# Reading a nanobody's interface with FliS

The target is FliS, a flagellar export chaperone from Desulfurobacterium. The site lies on its helices, where nonpolar side chains sit among charged ones.

Target sequence: MVNPYLKMDVETASPIRQLVMLYEKAILCMEIAAKAVQENDVKTKINNILRAHDIVRVLNASLDMEKGGEIAKNLRSLYDFIEEALLKVNATDDVELLKRLIEIMSDLKSAWEELESRL

Starting nanobody: EVQLQESGGGLVQAGGSLRLSCAASGRTSRIKIMGWFRQAPGKEREFVAEIRLLIGLTYYADSVKGRFTISRDNAKNTVYLQMNSLKPEDTAVYYCAASYNGKGPTYYWGQGTQVTVSS

This is the structural model for those sequences.
């Protein structure tokens, strides 16, 4: 007897799909933080900015600088900026900067989704 | 709004090369993707190549892979299409296109530049 639900439960997401899921989580944290800034909820803001920051650090650390060429170099630069900017938002409550970071992350996410759909 | 100006078209022998340029002007800060389409007489406009401006990620139609290379110069708001190993079937009007990402596509089109490949 074939066990179809065991096969589905054991299979892991593709590398690109795993990447997209990290972006989704980071974006969600940034959106929650943006709302928390507007509501003066300092604890929620700090917790979610730090979670987003940790995710971006993982993305940055995962870059293959030897095989990734110009794309990896551009991503390194961008992740470095996002990490620094998240800490600045945490210190200054600059919600407009945070909204710009959400836009950047969303653009990157859609680029990976497009690549996934074309494979 | 956004204006796109193509240049570099012309007549070339089969096996030759051409480089197309597309300069964007006007409200360019929201452009996320630029690319090239082509249309032969009596045929539908078809996709050729695109580049995501933020990180340089590219995609090509199967018919041009390995022969055509899209690139960008973000400082000049310009993209290029290097066309090598040209074939008579590459004869078409080549259109530059620009679109926004994450807000639903808004396509801006150039006026087109003629490429003619003689045997």
């Amino acid at each position: 007897m074939v066990n179809p639900y065991l096969k589905m439960d054991v299979e892991t997401a593709s590398p690109i799909r795993q990447l997209v899921m990290l972006y989704e989580k980071a974006i969600l944290c940034m959106e929650i933080a943006a709302k928390a800034v507007q509501e003066n909820d300092v604890k929620t803001k700090i917790n979610n900015i730090l979670r987003a920051h940790d995710i971006v650090r993982v993305l940055n650390a995962s870059l293959d600088m030897e095989k990734g060429g110009e794309i990896a170099k551009n991503l390194r630069s961008l992740y470095d900026f996002i990490e620094e900017a998240l800490l600045k938002v945490n210190a200054t409550d600059d919600v407009e900067l945070l909204k710009r970071l959400i836009e950047i992350m969303s653009d990157l996410k859609s680029a990976w989704e497009e690549l996934e759909s074309r494979l | 709004e956004v204006q796109l100006q193509e240049s570099g078209g012309g007549l070339v022998q089969a096996g030759g090369s051409l480089r197309l340029s597309c300069a964007a002007s006007g409200r360019t800060s929201r452009i996320k993707i630029m690319g090239w389409f082509r249309q032969a007489p009596g045929k539908e406009r078809e996709f050729v190549a695109e580049i995501r401006l933020l990180i340089g990620l590219t995609y090509y139609a199967d018919s041009v892979k390995g022969r055509f290379t899209i690139s960008r110069d973000n400082a000049k708001n310009t993209v290029y299409l290097q066309m090598n190993s040209l074939k008579p079937e590459d004869t078409a009007v080549y259109y530059c296109a620009a679109s926004y990402n994450g807000k639903g596509p808004t396509y801006y089109w150039g006026q087109g530049t003629q490429v003619t490949v003689s045997s």

Numbering runs sequentially along each chain, not by an antibody scheme. Every structure and outcome here comes from computation, with nothing measured at the bench. Replacements are always in the binder, and each mutant is compared with the parent sequence, the best design so far.

## The CDR2 and CDR3 loops

Y59 in CDR2 rests on the target's R118, while P105 in CDR3 has no lasting contact. What do Y59W and P105K do to predicted affinity?

Prediction: They raise it, and both carry forward. W59 also reaches the target's L115, and K105 forms a salt bridge with E114, despite nearby R118. Either may contribute.

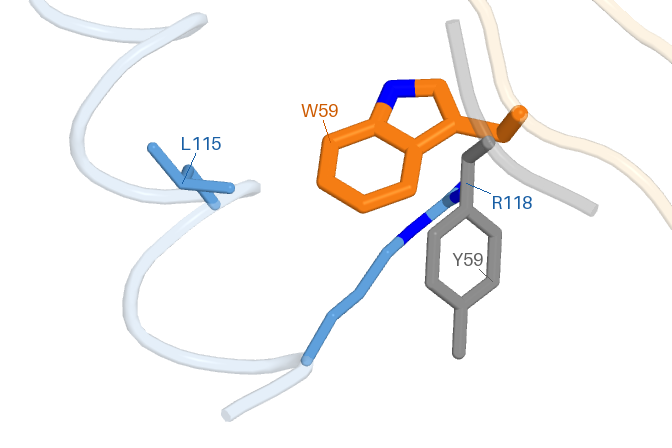
Y59W beside target L115 and R118, with the old side chain gray, the new one orange and target residues blue. Here and below, any dashes link polar atoms that lie close in one sampled model; the discussion ignores those that don't recur across predictions.

R52 forms a salt bridge with the target's D107, hydrogen-bonds to S110 and lies against A111; G102 grazes E114. After R52Y and G102D, how does modelled binding compare?

Prediction: It is far worse, with no reliable placement. Trading a positive charge for a negative one probably suits this acidic helix poorly.

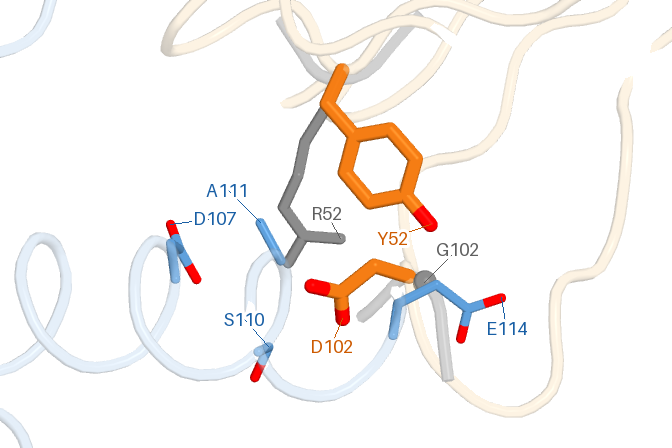
R52Y and G102D with target D107, S110, A111 and E114.

R52 has those same partners, and W59 covers the target's L115 and R118. Do R52I and W59Y favour binding in the model?

Prediction: They strongly disfavour it, leaving the pose uncertain. Tyrosine served at 59 originally, so suspicion falls on isoleucine, which cannot make arginine's polar bonds.

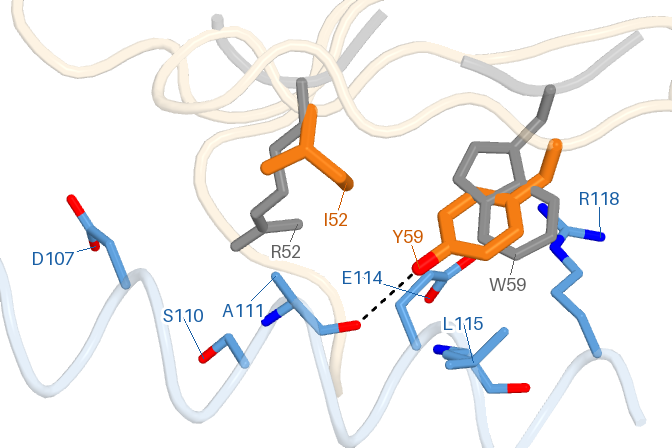
W59Y and R52I with target D107, S110, A111, E114, L115 and R118.

I55 touches the target's L75, L108 and W112 and makes a backbone hydrogen bond with N74; G56 brushes I71 and N74. Should we expect I55Q and G56M to help or harm?

Prediction: They harm greatly, and no dependable complex emerges. Glutamine may be too polar here, or methionine may crowd the turn.

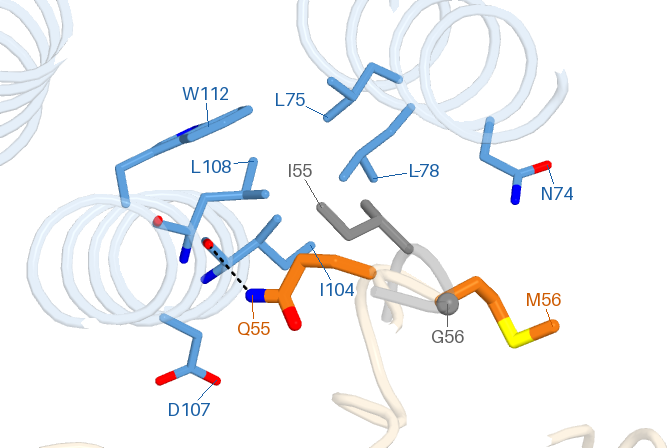
I55Q and G56M with target N74, L75, L108 and W112.

L54 nestles against the target's L78, D107 and L108, between R52's partners and the deeper leucines; W59 still covers L115 and R118. What do R52S, L54Y and W59L do to computed affinity?

Prediction: They lower it sharply, with no trustworthy pose. Serine may be too short to reach D107, and tyrosine too bulky for leucine's place.

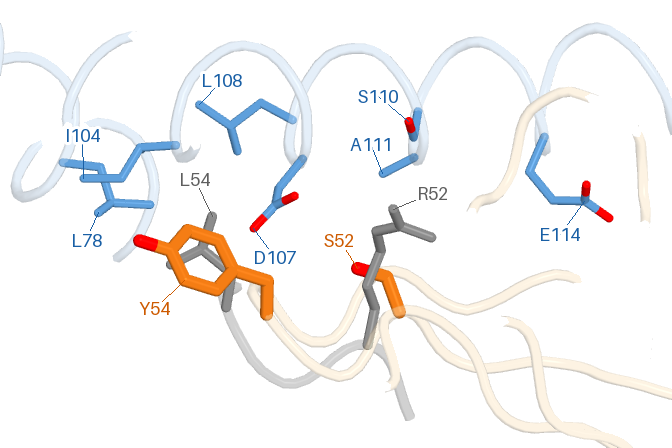
L54Y and R52S with target L78, D107, L108 and S110.

## Around the target's L108 and R118

E50 pairs with the target's R118 but lies near the like-charged E114. I55 and W59 sit as before, on L75, L108 and W112, and on L115 and R118. After E50D, I55M and W59Q, how does modelled binding compare?

Prediction: It is better, and this becomes the parent sequence. M55 adds the target's I71 and A111, Q59 hydrogen-bonds to E114, and D50 loses the salt bridge. Flexible methionine plausibly fills the nonpolar patch better, though it is not tested alone.

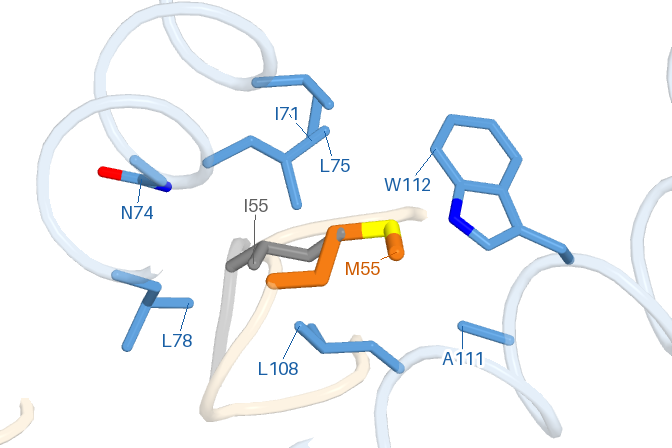
I55M among target I71, L75, L108, A111 and W112.

M55 now spans that patch, while Q59 contacts the target's E114 and R118. Do M55I and Q59Y favour binding in the model?

Prediction: They disfavour it heavily. I55 loses the target's I71, A111 and W112, and Y59 bonds to R118's backbone instead of E114. The reduced packing is a likely cost.

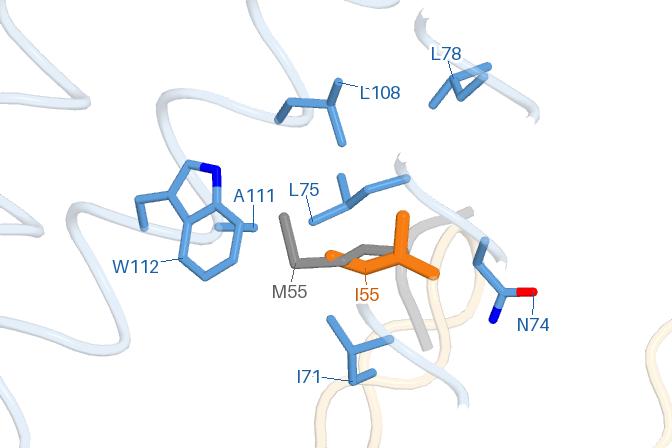
M55I among target I71, L75, L108, A111 and W112.

Beside M55 on its patch, L57 touches the target's A111, and Q59 still meets E114 and R118. Should M55S, L57V and Q59W help or harm?

Prediction: They do great harm. The binder shifts to another pose, with S55 and V57 at the target's E31 and W59 near K99. Smaller side chains probably fail to anchor the original site.

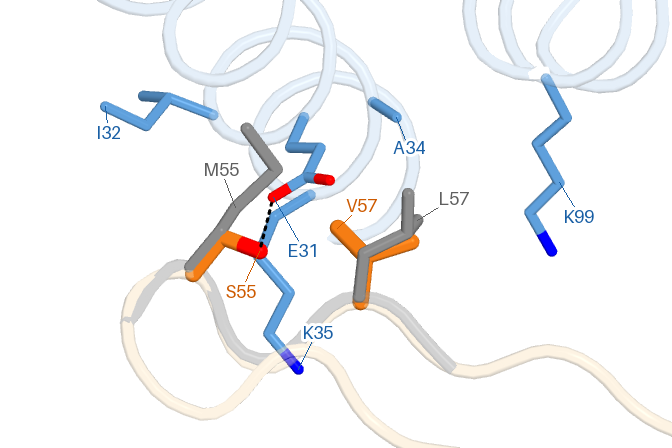
M55S and L57V near target E31 and K35, with the parent overlaid on the mutant.

## Along the helix from D107 to R118

K32 in CDR1 lies against the target's D107, R52 bridges D107 and E114, and T58 has a backbone hydrogen bond with R118. What do K32D, R52Y and T58I do to predicted affinity?

Prediction: They lower it. D32 faces a like charge in D107, Y52 packs without salt bridges, and I58 hardly reaches R118. Poorer charge matching is a reasonable explanation.

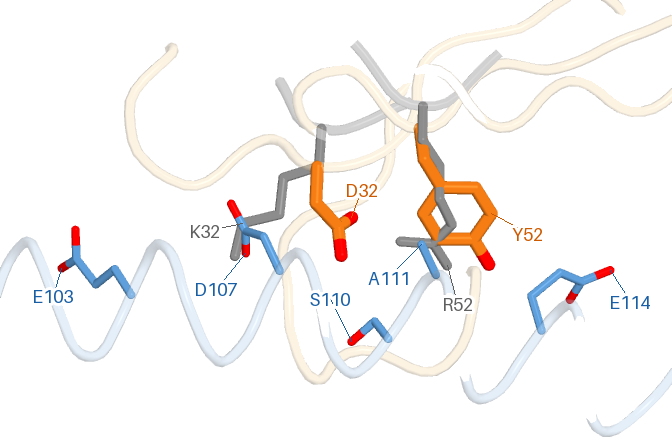
R52Y and K32D with target E103, D107, S110 and E114.

Q59 hydrogen-bonds to the target's E114, and G102 has no regular partner. After Q59Y and G102V, how does modelled binding compare?

Prediction: It is worse. Y59 bonds to the target's A111 backbone and covers E114, L115 and R118, while V102 meets D107 and S110. R52 loses its bridge to D107, but the contacts do not clearly explain the decline.

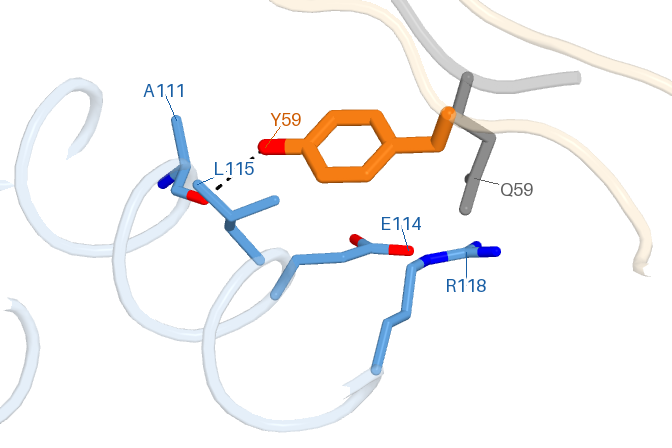
Q59Y with target A111, E114, L115 and R118.

R52 pairs with the target's D107 and E114, L54 touches L78, I104 and L108, and M55 fills the neighbouring patch. Do R52L, L54K and M55S favour binding in the model?

Prediction: They strongly disfavour it, and the binder cannot be placed with confidence. Nonpolar leucine among acids and polar groups among leucines probably invert the chemistry needed.

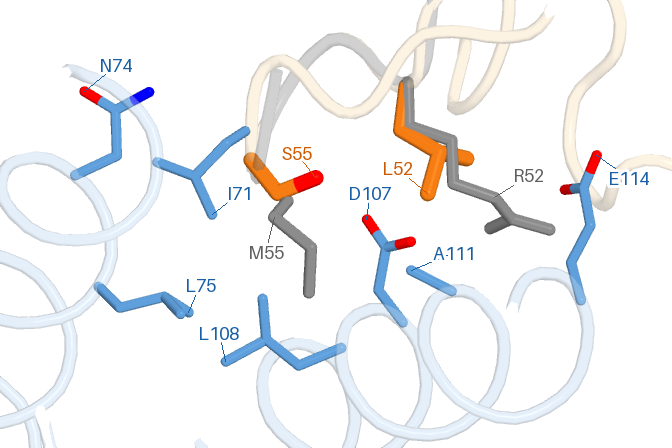
M55S and R52L near target L75, D107, L108 and E114, with the mutant overlaid on the parent's pose.

D50 sits near the target's acidic E114, to which Q59 hydrogen-bonds, and G102 remains unpartnered. Should D50E, Q59Y and G102V help or harm?

Prediction: They help, and all three enter the parent sequence. Y59 and V102 pack as they did when paired earlier, K32 bridges to the target's D107, and framework F47 reaches R118. Only D50E separates this mutant from that weaker-ranked pair, so glutamate makes the difference here. E50 has no persistent target contact, suggesting an indirect effect.

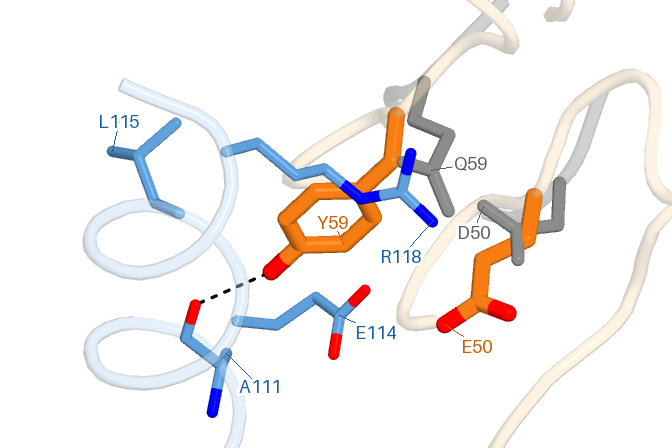
Q59Y and D50E with target A111, E114, L115 and R118.

## The CDR2 turn and its neighbours

R52 now hydrogen-bonds to the target's S110 and touches A111; G56 skims I71 and N74. What do R52F and G56N do to computed affinity?

Prediction: They lower it greatly. F52 packs on A111 and E114 without the hydrogen bond, and N56 adds little. M55 and L57 lose contacts, suggesting a displaced loop.

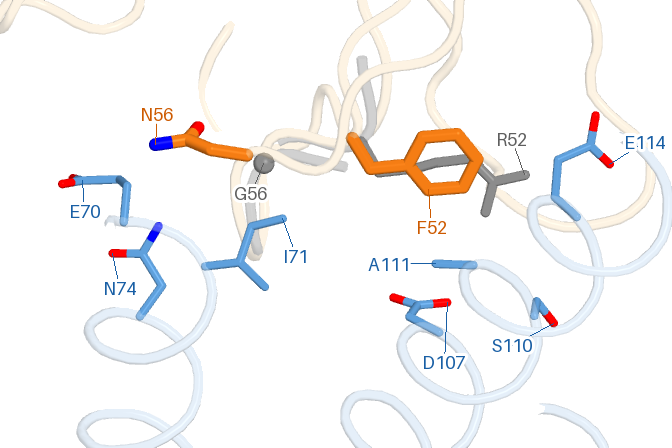
R52F and G56N with target I71, N74, S110, A111 and E114.

L54 touches the target's L78 and L108, L57 touches I71, A111 and W112, and Y59 extends from A111 to R118. After L54P, L57I and Y59I, how does modelled binding compare?

Prediction: It is much worse. P54 leaves both leucines, I57 loses I71, and I59 gives up R118 and the hydrogen bond. Staying nonpolar seems insufficient without the right shape.

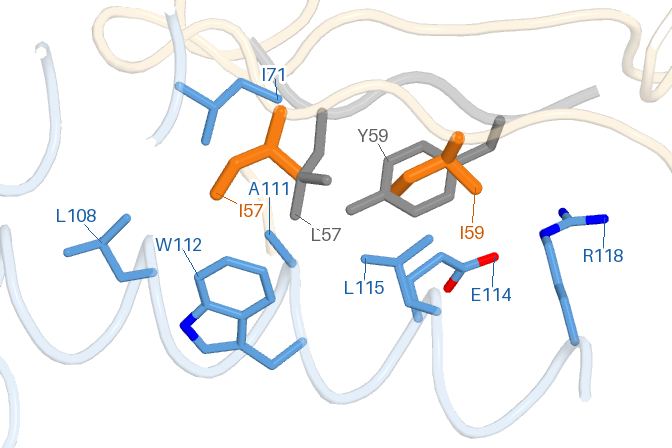
Y59I and L57I with target I71, A111, W112, L115 and R118.

R52 still bonds to the target's S110, with L54 on L78 and L108, and L57 on I71, A111 and W112. Do R52K, L54I and L57V favour binding in the model?

Prediction: They markedly disfavour it, giving no credible pose. Charge and nonpolar character survive, so reach and branching may matter.

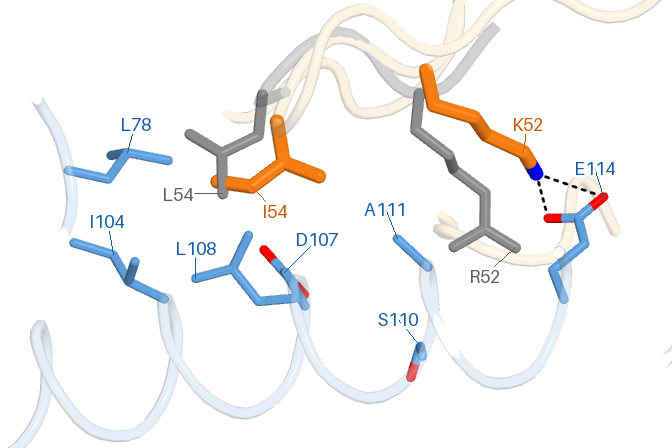
L54I and R52K with target L78, D107, L108 and S110.

The binder's K32 forms salt bridges with the target's E103 and D107, its K103 pairs with E113, and G56 skims I71 and N74. Should K32F, G56R and K103G help or harm?

Prediction: They harm severely, leaving the arrangement unresolved. Removing both lysines sacrifices their charge pairs, and arginine may crowd the turn.

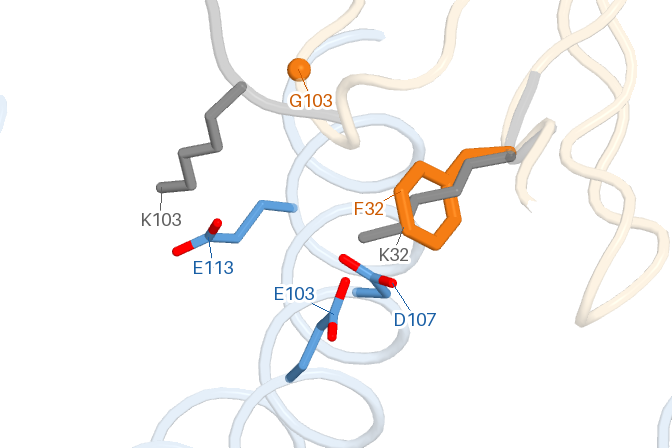
K32F and K103G near target E103, D107 and E113, with the mutant overlaid on the parent's pose.

## The interface as a whole

The best design carries I55M, G102V and P105K. It is predicted to bind far better than the start, with a confidently modelled interface.

Final sequence: EVQLQESGGGLVQAGGSLRLSCAASGRTSRIKIMGWFRQAPGKEREFVAEIRLLMGLTYYADSVKGRFTISRDNAKNTVYLQMNSLKPEDTAVYYCAASYNVKGKTYYWGQGTQVTVSS

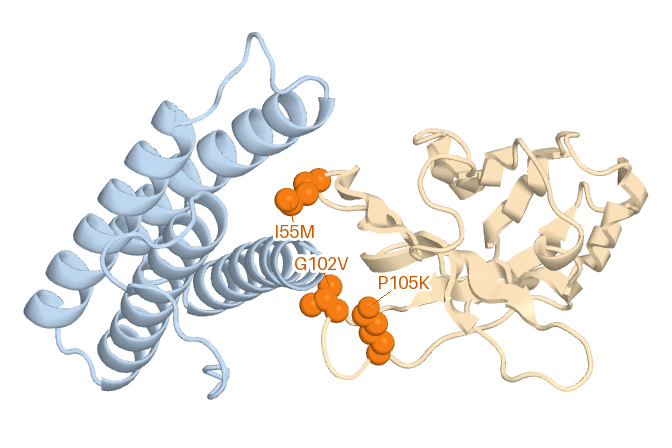
The final complex, with the target pale blue, the binder pale orange and side chains changed from the start as orange spheres.

What does this target want? The predictions favor a nonpolar CDR2 core, with L54, M55 and L57 covering the target's I71, L75, L78, L108, A111 and W112. Beside it, the binder's Y59 lies along L115 and R118, supported by E50 rather than D50, and V102 rests on D107 and S110. Positive side chains suit the acidic rim: K32 pairs with the target's E103 and D107, K103 pairs with E113, and R52 hydrogen-bonds to S110.

The predictions argue against adding acids near that rim, making the core smaller or more polar, enlarging G56, or replacing R52. Those changes always come with others, so each warning remains an inference.